Student: The target is an SCP2 domain-containing protein from a Gammaproteobacteria bacterium.

Target sequence: MSASERKVAFASPEWVEIATEALEKLVAEHGEEGTAYSVCEAFVDGPAEFADEDGFAAWHFYVDGKNVRVSTGRESNVDIWLQGTYELALSGARVVYTPELLAEWEKNPPKRPDDANMKVEGDVKTLPTYLSELHNILAVQTA

Starting binder: NEDEEEDKIKEALAEVLLEKFLEENPEVDEDDVDAKDLLIFLFRPFGLFYAIEMLFMVLKIIERRKRARQ

The two are predicted to dock like this:
Amino acid sequence: MSASERKVAFASPEWVEIATEALEKLVAEHGEEGTAYSVCEAFVDGPAEFADEDGFAAWHFYVDGKNVRVSTGRESNVDIWLQGTYELALSGARVVYTPELLAEWEKNPPKRPDDANMKVEGDVKTLPTYLSELHNILAVQTA
Amino acid sequence: NEDEEEDKIKEALAEVLLEKFLEENPEVDEDDVDAKDLLIFLFRPFGLFYAIEMLFMVLKIIERRKRARQ
């Protein structure tokens, strides 16, 4: 088996390393000079091995043109804050969205369980659509 | 081609998801949908970053319908 078939725990430091590499590649390809944004993704009730003192498994990143800076942990001084419950987010984070799955969901839309910890802050319309490409890249390696 | 077919599938899904959002939130005016509320709705099948693409597709559909009513 190749290293690309290994799976790492969602939002763990090892997962963030993989996410950093994928994000760097996407930003190098799609990033626009003069455009800057920052995001924190935080998950309540993360595994004790890597959650912080308040139980968050989190990471954050800054994009400036074609440059990326990534860190583990929460950061509130960002443009966009995206929050959910770890276990609920994980159920989606390991799913690869194929045209076949999307077509099935068009016919039978998925149920959306409530998540009382869901929070979105900031003007999410400022985020570039290329960020969506991170999902499938990471899902294949996410446990 | 396959890219065009995938885009058509995503757009069809975005239409269905908009209708579901409005059905579950009957008090919401389609012309005043809050992007954060819509993203929260979309997060739960898609995960956060994939939901961003769906968000933009749904917002585009909303704007298109608004212009068609004018």
């Amino acid at each position: 088996m190749s290293a690309s078939e290994r799976k790492v725990a969602f939002a763990s430091p090892e997962w963030v390393e993989i996410a950093t590499e994928a994000l760097e590649k996407l930003v190098a390809e799609h990033g626009e000079e003069g455009t800057a944004y920052s995001v924190c993704e935080a998950f309540v009730d993360g595994p004790a091995e890597f959650a912080d003192e308040d139980g968050f498994a989190a990471w954050h990143f800054y994009v400036d043109g074609k440059n990326v800076r990534v860190s583990t942990g929460r950061e509130s001084n960002v443009d966009i804050w995206l929050q959910g419950t770890y276990e609920l987010a994980l159920s989606g984070a390991r799913v690869v969205y194929t045209p076949e799955l999307l077509a099935e969901w068009e016919k039978n839309p998925p149920k959306r369980p409530d998540d009382a910890n869901m929070k979105v802050e900031g003007d999410v319309k400022t985020l570039p659509t290329y960020l969506s490409e991170l999902h499938n890249i990471l899902a294949v390696q996410t446990a | 081609n396959e890219d065009e077919e995938e885009d058509k599938i995503k757009e069809a899904l975005a239409e269905v998801l908009l209708e579901k959002f409005l059905e579950e939130n009957p008090e919401v005016d389609e012309d005043d949908v809050d992007a954060k509320d819509l993203l929260i709705f979309l997060f739960r099948p898609f995960g956060l970053f994939y939901a961003i693409e769906m968000l933009f597709m749904v917002l585009k559909i909303i704007e298109r319908r608004k212009r068609a009513r004018q």

Tutor: All structures and outcomes here are computed predictions, and no binding has been measured.

Student: What does K20E do in the binder's first helix?

Tutor: Predicted affinity is essentially unchanged. K20 only grazes the target's P109, whereas glutamate rests against it and forms a salt bridge with the target's R112. The new charge pair brings no evident benefit, so the starting design remains the parent.

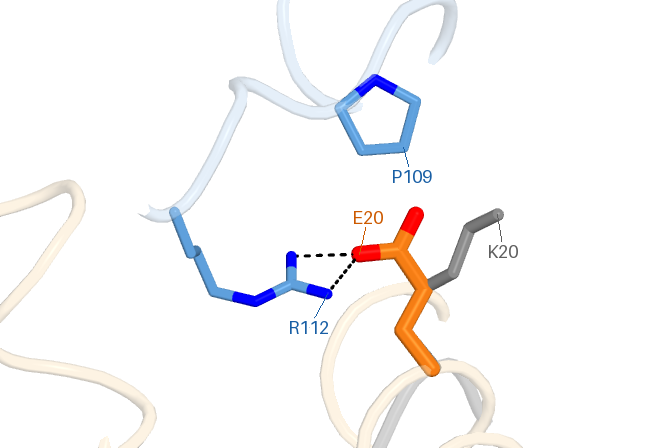
K20E near the target's P109 and R112, with the old side chain gray, the new one orange and target residues blue. Throughout, dashed lines are the polar contacts of just the one model drawn; a bond that most other predictions lack is treated as absent in the text.

Student: What about K20I with K36R, L39F and F46L in the second helix?

Tutor: Predicted affinity rises, and this variant becomes the parent. I20 settles against the target's P109, and F39 reaches its L82 while keeping V120 and V124. R36 loosens its hold on the target's V120, and L46 keeps a backbone hydrogen bond to Y97 but stops packing against it. Added nonpolar contact may outweigh these losses, though no single swap can take the credit.

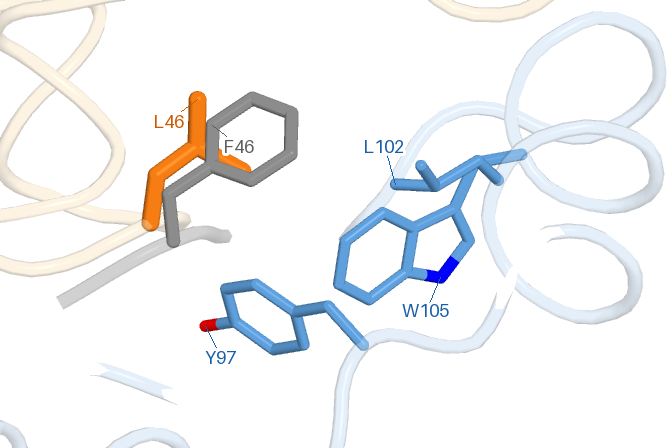
F46L beside the target's Y97, L102 and W105.

Student: And R36K and F39L, with L55E and L59M in the third helix?

Tutor: Together they are expected to hurt. K36 regains the target's V120, but L39 loses L82 and V120, keeping V124. Neither E55 nor M59 makes steady contact, whereas L59 lay against the target's K125. Thinner coverage of this largely nonpolar patch may be the cost.

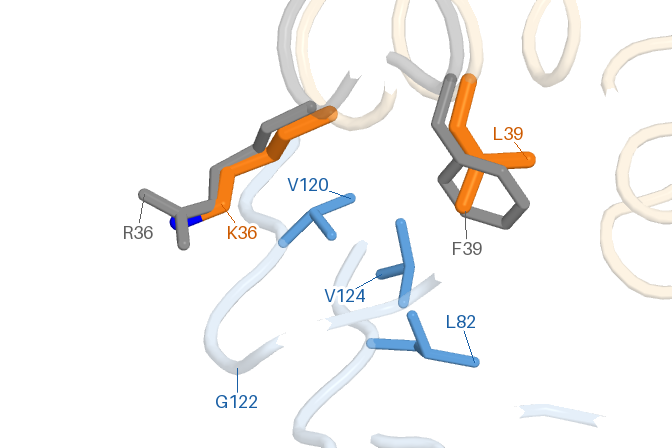
F39L and R36K near the target's L82, V120, G122 and V124.

Student: How does the parent take I20E, R44L and L48P?

Tutor: Predicted affinity falls. E20 trades the target's P109 for a salt bridge with K111. L44 gives up arginine's polar bonds to the target's R112 and D114 and lies against L88, A89, D115 and M118. In the binder's loop, P48 loses the target's L82 and may also constrain the backbone. Any of these could contribute.

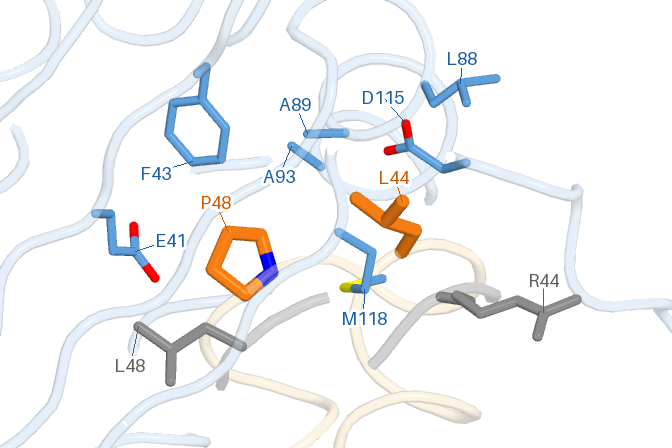
R44L and L48P among target residues including E41, F43, L88, A89 and M118.

Student: What happens with E53V alone, in the third helix?

Tutor: This swap is expected to hurt. Valine still touches the target's S132 but loses glutamate's hydrogen bond to it. That loss may matter, as may valine's weaker preference for helices.

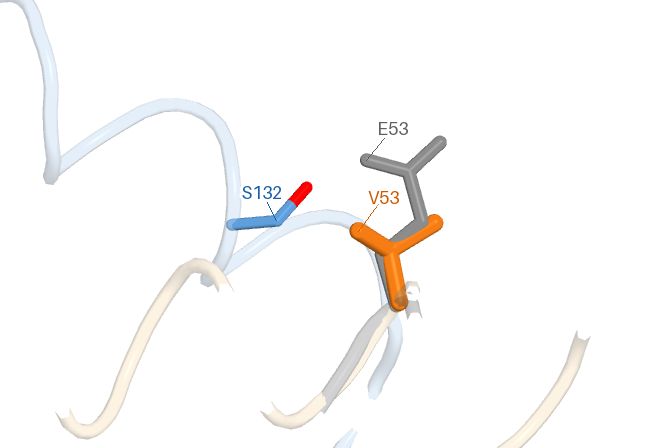
E53V beside the target's S132.

Student: Suppose the swaps are L17W, E24W and F49T?

Tutor: Predicted affinity falls sharply. W17 gains packing against the target's P109 and P110, but W24 forfeits the salt bridge with R112. F49, in the third helix, sits among the target's W59, L131, S132, L134 and H135, and the smaller threonine loses W59 and H135. Underfilling that hydrophobic pocket is a plausible cause, though it isn't isolated.

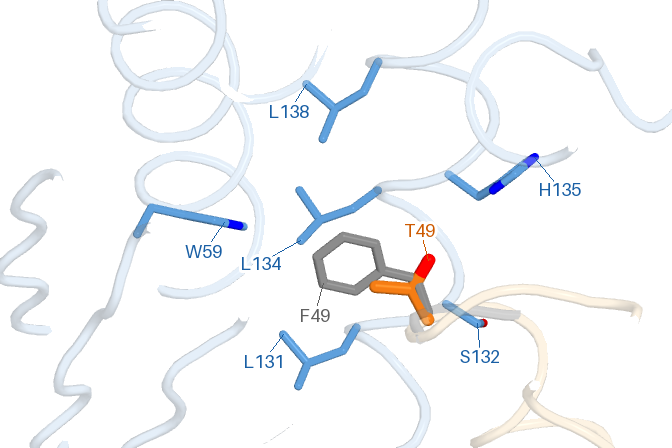
F49T among target residues including W59, L131, L134 and H135.

Student: What about F43A, R44L and P45T, all in the second helix?

Tutor: The set is expected to help and becomes the parent. A43 only brushes the target's M118, and T45 loses P110 and a backbone hydrogen bond to Y97. L44 still lies against the target's R112 and M118, giving up the D114 salt bridge but no longer placing a positive charge beside R112. That relief may help, although R44L also appears in an earlier variant that fares worse.

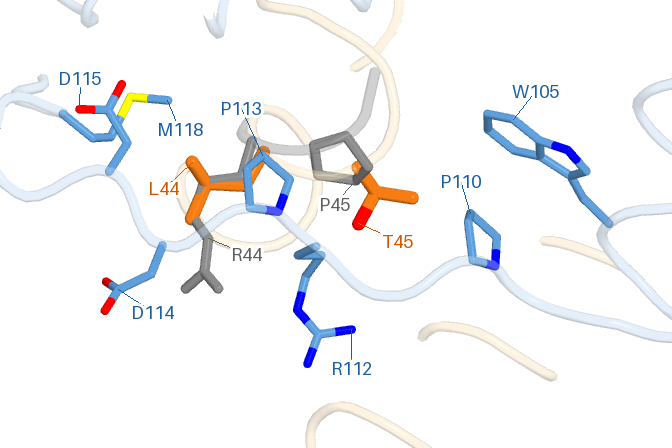
R44L and P45T near the target's P110, R112, D114 and M118.

Student: Where do I20V, A35P, L44Y and F56Y lead?

Tutor: To a fall in predicted affinity. V20 and P35 keep their target partners, P109 and K125. Y44 adds contact with the target's D114 and a hydrogen bond to the backbone of D115, while Y56, in the third helix, loses K125. That loss, or a proline in the second helix, might offset the new bond.

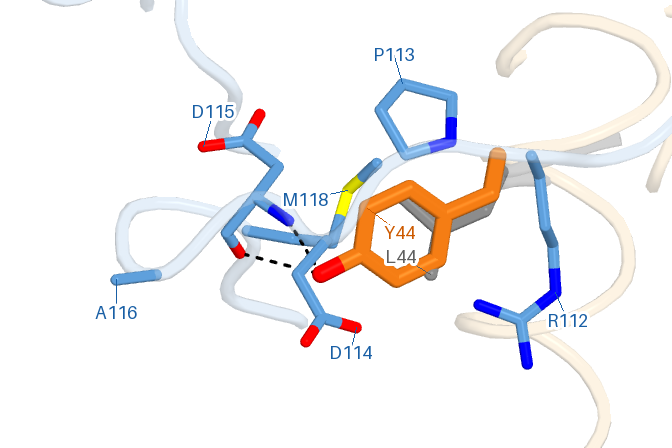
L44Y beside the target's R112, D114, D115 and M118.

Student: And L13F, F39Q, L48F and F49Y?

Tutor: These are expected to hurt. F13 adds the target's L102, F48 adds Q83, and Y49 hydrogen-bonds to E41 but loses W59. Polar Q39 lets go of the target's L82 and V120, much as leucine does, which again suggests that this patch suits a large hydrophobic side chain.

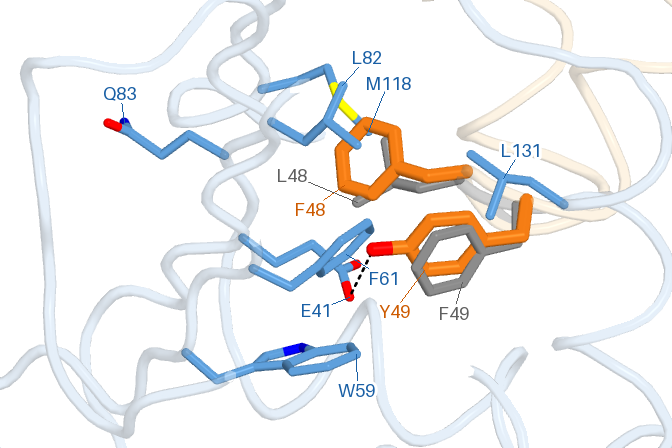
F49Y and L48F among target residues including E41, W59, F61, L82 and Q83.

Student: How do I9L, A12I and F49L compare with the parent?

Tutor: Predicted affinity holds about level, so the parent stays. In the first helix, L9 keeps the target's P99, L102 and A103, and I12 keeps E106. L49 loses the target's E41, W59 and F61 but retains L134 and reaches H135. An aromatic ring therefore seems dispensable there, at least in this combination.

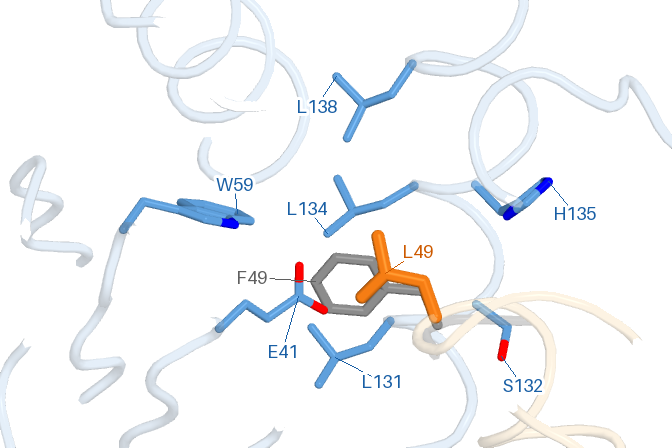
F49L near the target's E41, W59, L134 and H135.

Student: What does L46F do by itself?

Tutor: Predicted affinity rises, making this the new parent. Both residues touch the target's Y97 and W105 and form a backbone hydrogen bond to Y97. The binder's neighbouring T45 now also bonds to Y97 through its backbone and rests against W105. Phenylalanine probably fits this aromatic surface better, which suggests that the earlier gain comes despite F46L.

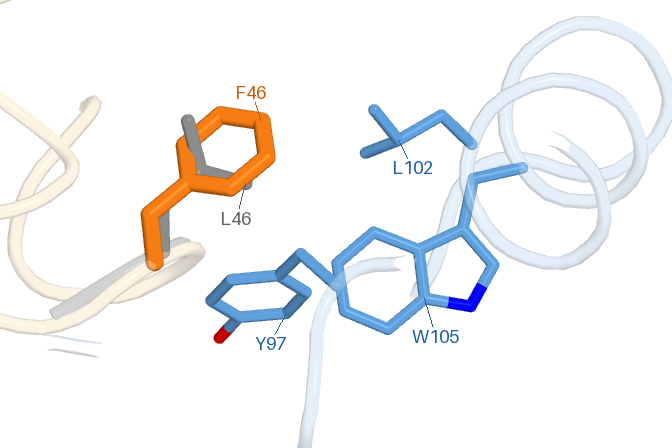
L46F beside the target's Y97, L102 and W105.

Student: Next, E24D, L44R, F49W and I52V?

Tutor: No clear change is predicted, and the parent is kept. The shorter D24 loses the target's R112, R44 trades R112 and M118 for a salt bridge with D114, and V52 loses L131. W49 fills more of the pocket, adding the target's V39 and L82 and a hydrogen bond to E41. Gains and losses may cancel.

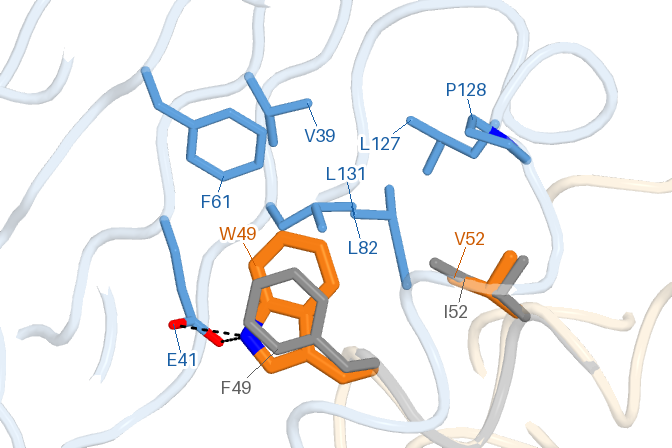
F49W and I52V among target residues including V39, E41, L82, L127 and L131.

Student: What of L13I, E24D, F49Y and L59S?

Tutor: They are expected to hurt a great deal. I13 loses the target's L102, and K125 loses contact with both binder positions 56 and 59. D24 keeps the R112 salt bridge this time. Y49 preserves the pocket packing and hydrogen-bonds to the target's E41, so its contacts show no obvious fault.

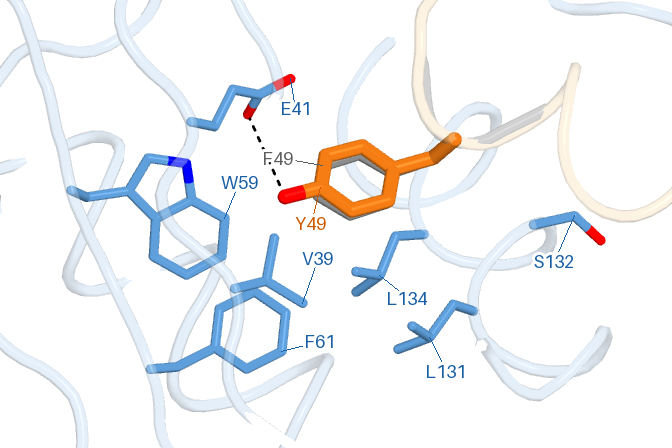
F49Y among target residues including E41, W59, F61, L131 and L134.

Student: And F49Y with E24K, I52L and F56Y?

Tutor: Here predicted affinity falls steeply. K24 loses the salt bridge, as expected for a positive residue facing the target's R112. Y49 loses the target's W59, L52 loses L131, and Y56 again loses K125. The harm could be spread across all these sites.

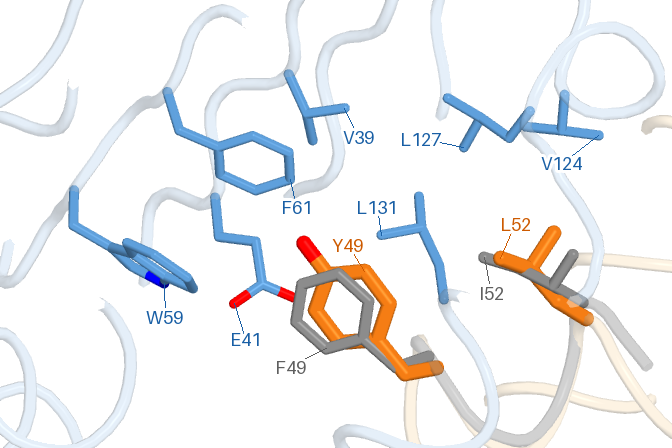
F49Y and I52L near the target's W59, F61, L127 and L131.

Student: How about F46W, F49Y and E53K?

Tutor: A large drop in affinity is predicted. W46 adds the target's L102, and K53 keeps the backbone hydrogen bond to S132. Y49 bonds to the target's E41 but loses W59 and F61. Every variant carrying F49Y fares worse, perhaps because a hydroxyl is awkward to bury there, but that swap never comes alone.

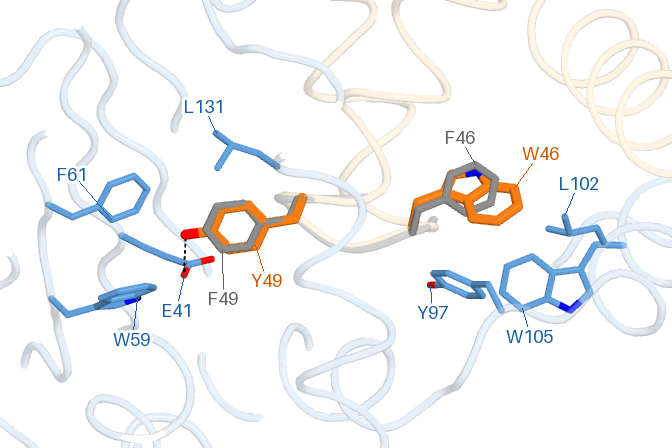
F49Y and F46W with target residues including E41, W59, F61, Y97 and W105.

Student: What does F56W do?

Tutor: It is expected neither to help nor to hurt, so F56 stays. Tryptophan lies against the target's K125 and T129 just as phenylalanine does, and the larger ring seems to offer little extra.

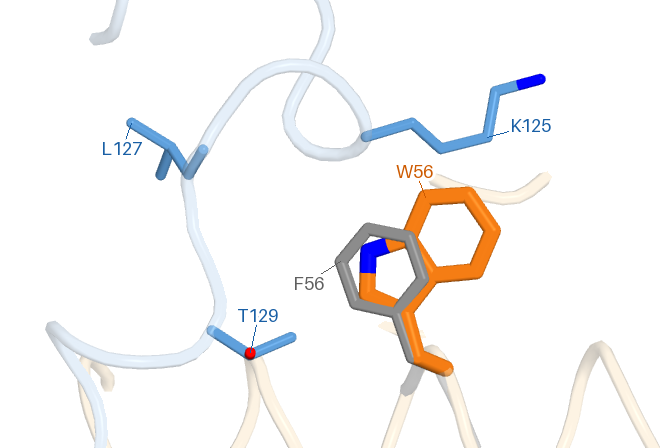
F56W beside the target's K125, L127 and T129.

Student: And E53Y?

Tutor: Predicted affinity falls. The backbone hydrogen bond to the target's S132 survives, so local contacts don't explain it. Elsewhere, the binder's I9 loses the target's P99 and T45 loses its bond to Y97, hinting at a shifted fit.

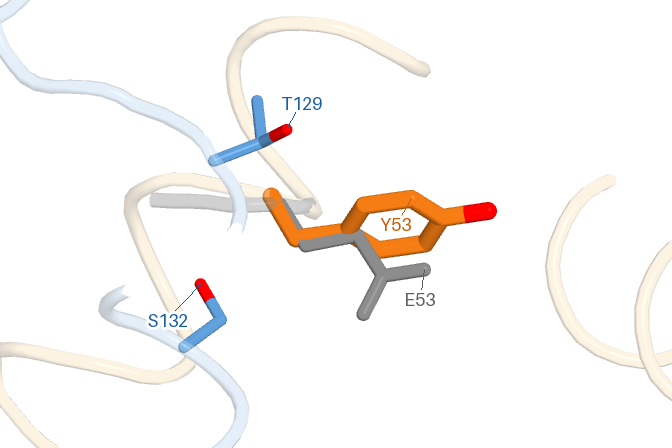
E53Y near the target's T129 and S132.

Student: Which design is best overall?

Tutor: The parent made by L46F. Relative to the start, it carries K20I, K36R, L39F, F43A, R44L and P45T, with position 46 back at phenylalanine. Its predicted affinity is far higher, and the interface is modelled with confidence.

Final binder: NEDEEEDKIKEALAEVLLEIFLEENPEVDEDDVDARDLFIFLALTFGLFYAIEMLFMVLKIIERRKRARQ

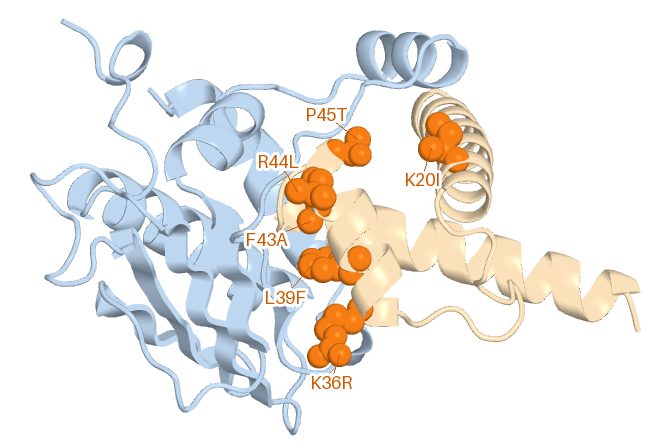
The final complex, with the target pale blue, the binder pale orange and side chains that differ from the start as orange spheres.

Student: So what does this target want from a binder?

Tutor: The predictions favor broad hydrophobic coverage. The best-isolated preference is phenylalanine over leucine at binder position 46, against the target's Y97 and W105. They also favor keeping glutamate at 53, beside the target's S132, where valine and tyrosine are each expected to hurt.

The rest is less certain, coming mostly from combined swaps. Position 49 suits a sizeable hydrophobic residue in the pocket lined by the target's W59, F61, L131 and L134, with phenylalanine retained and leucine or tryptophan apparently tolerated. Position 39 suits phenylalanine against the target's L82, V120 and V124. The binder's F56, which can be tryptophan, and L59 cover the target's K125. Aliphatic I9, L13 and I20 line the target's surface from P99 to P109, while L44, L48 and I52 reach its M118, L82 and L131, and E24 pairs with its R112.

The predictions argue against threonine or tyrosine at 49, smaller or polar residues at 39, tyrosine at 56, and lysine or tryptophan at 24. An added salt bridge or hydrogen bond is no guarantee of higher predicted affinity.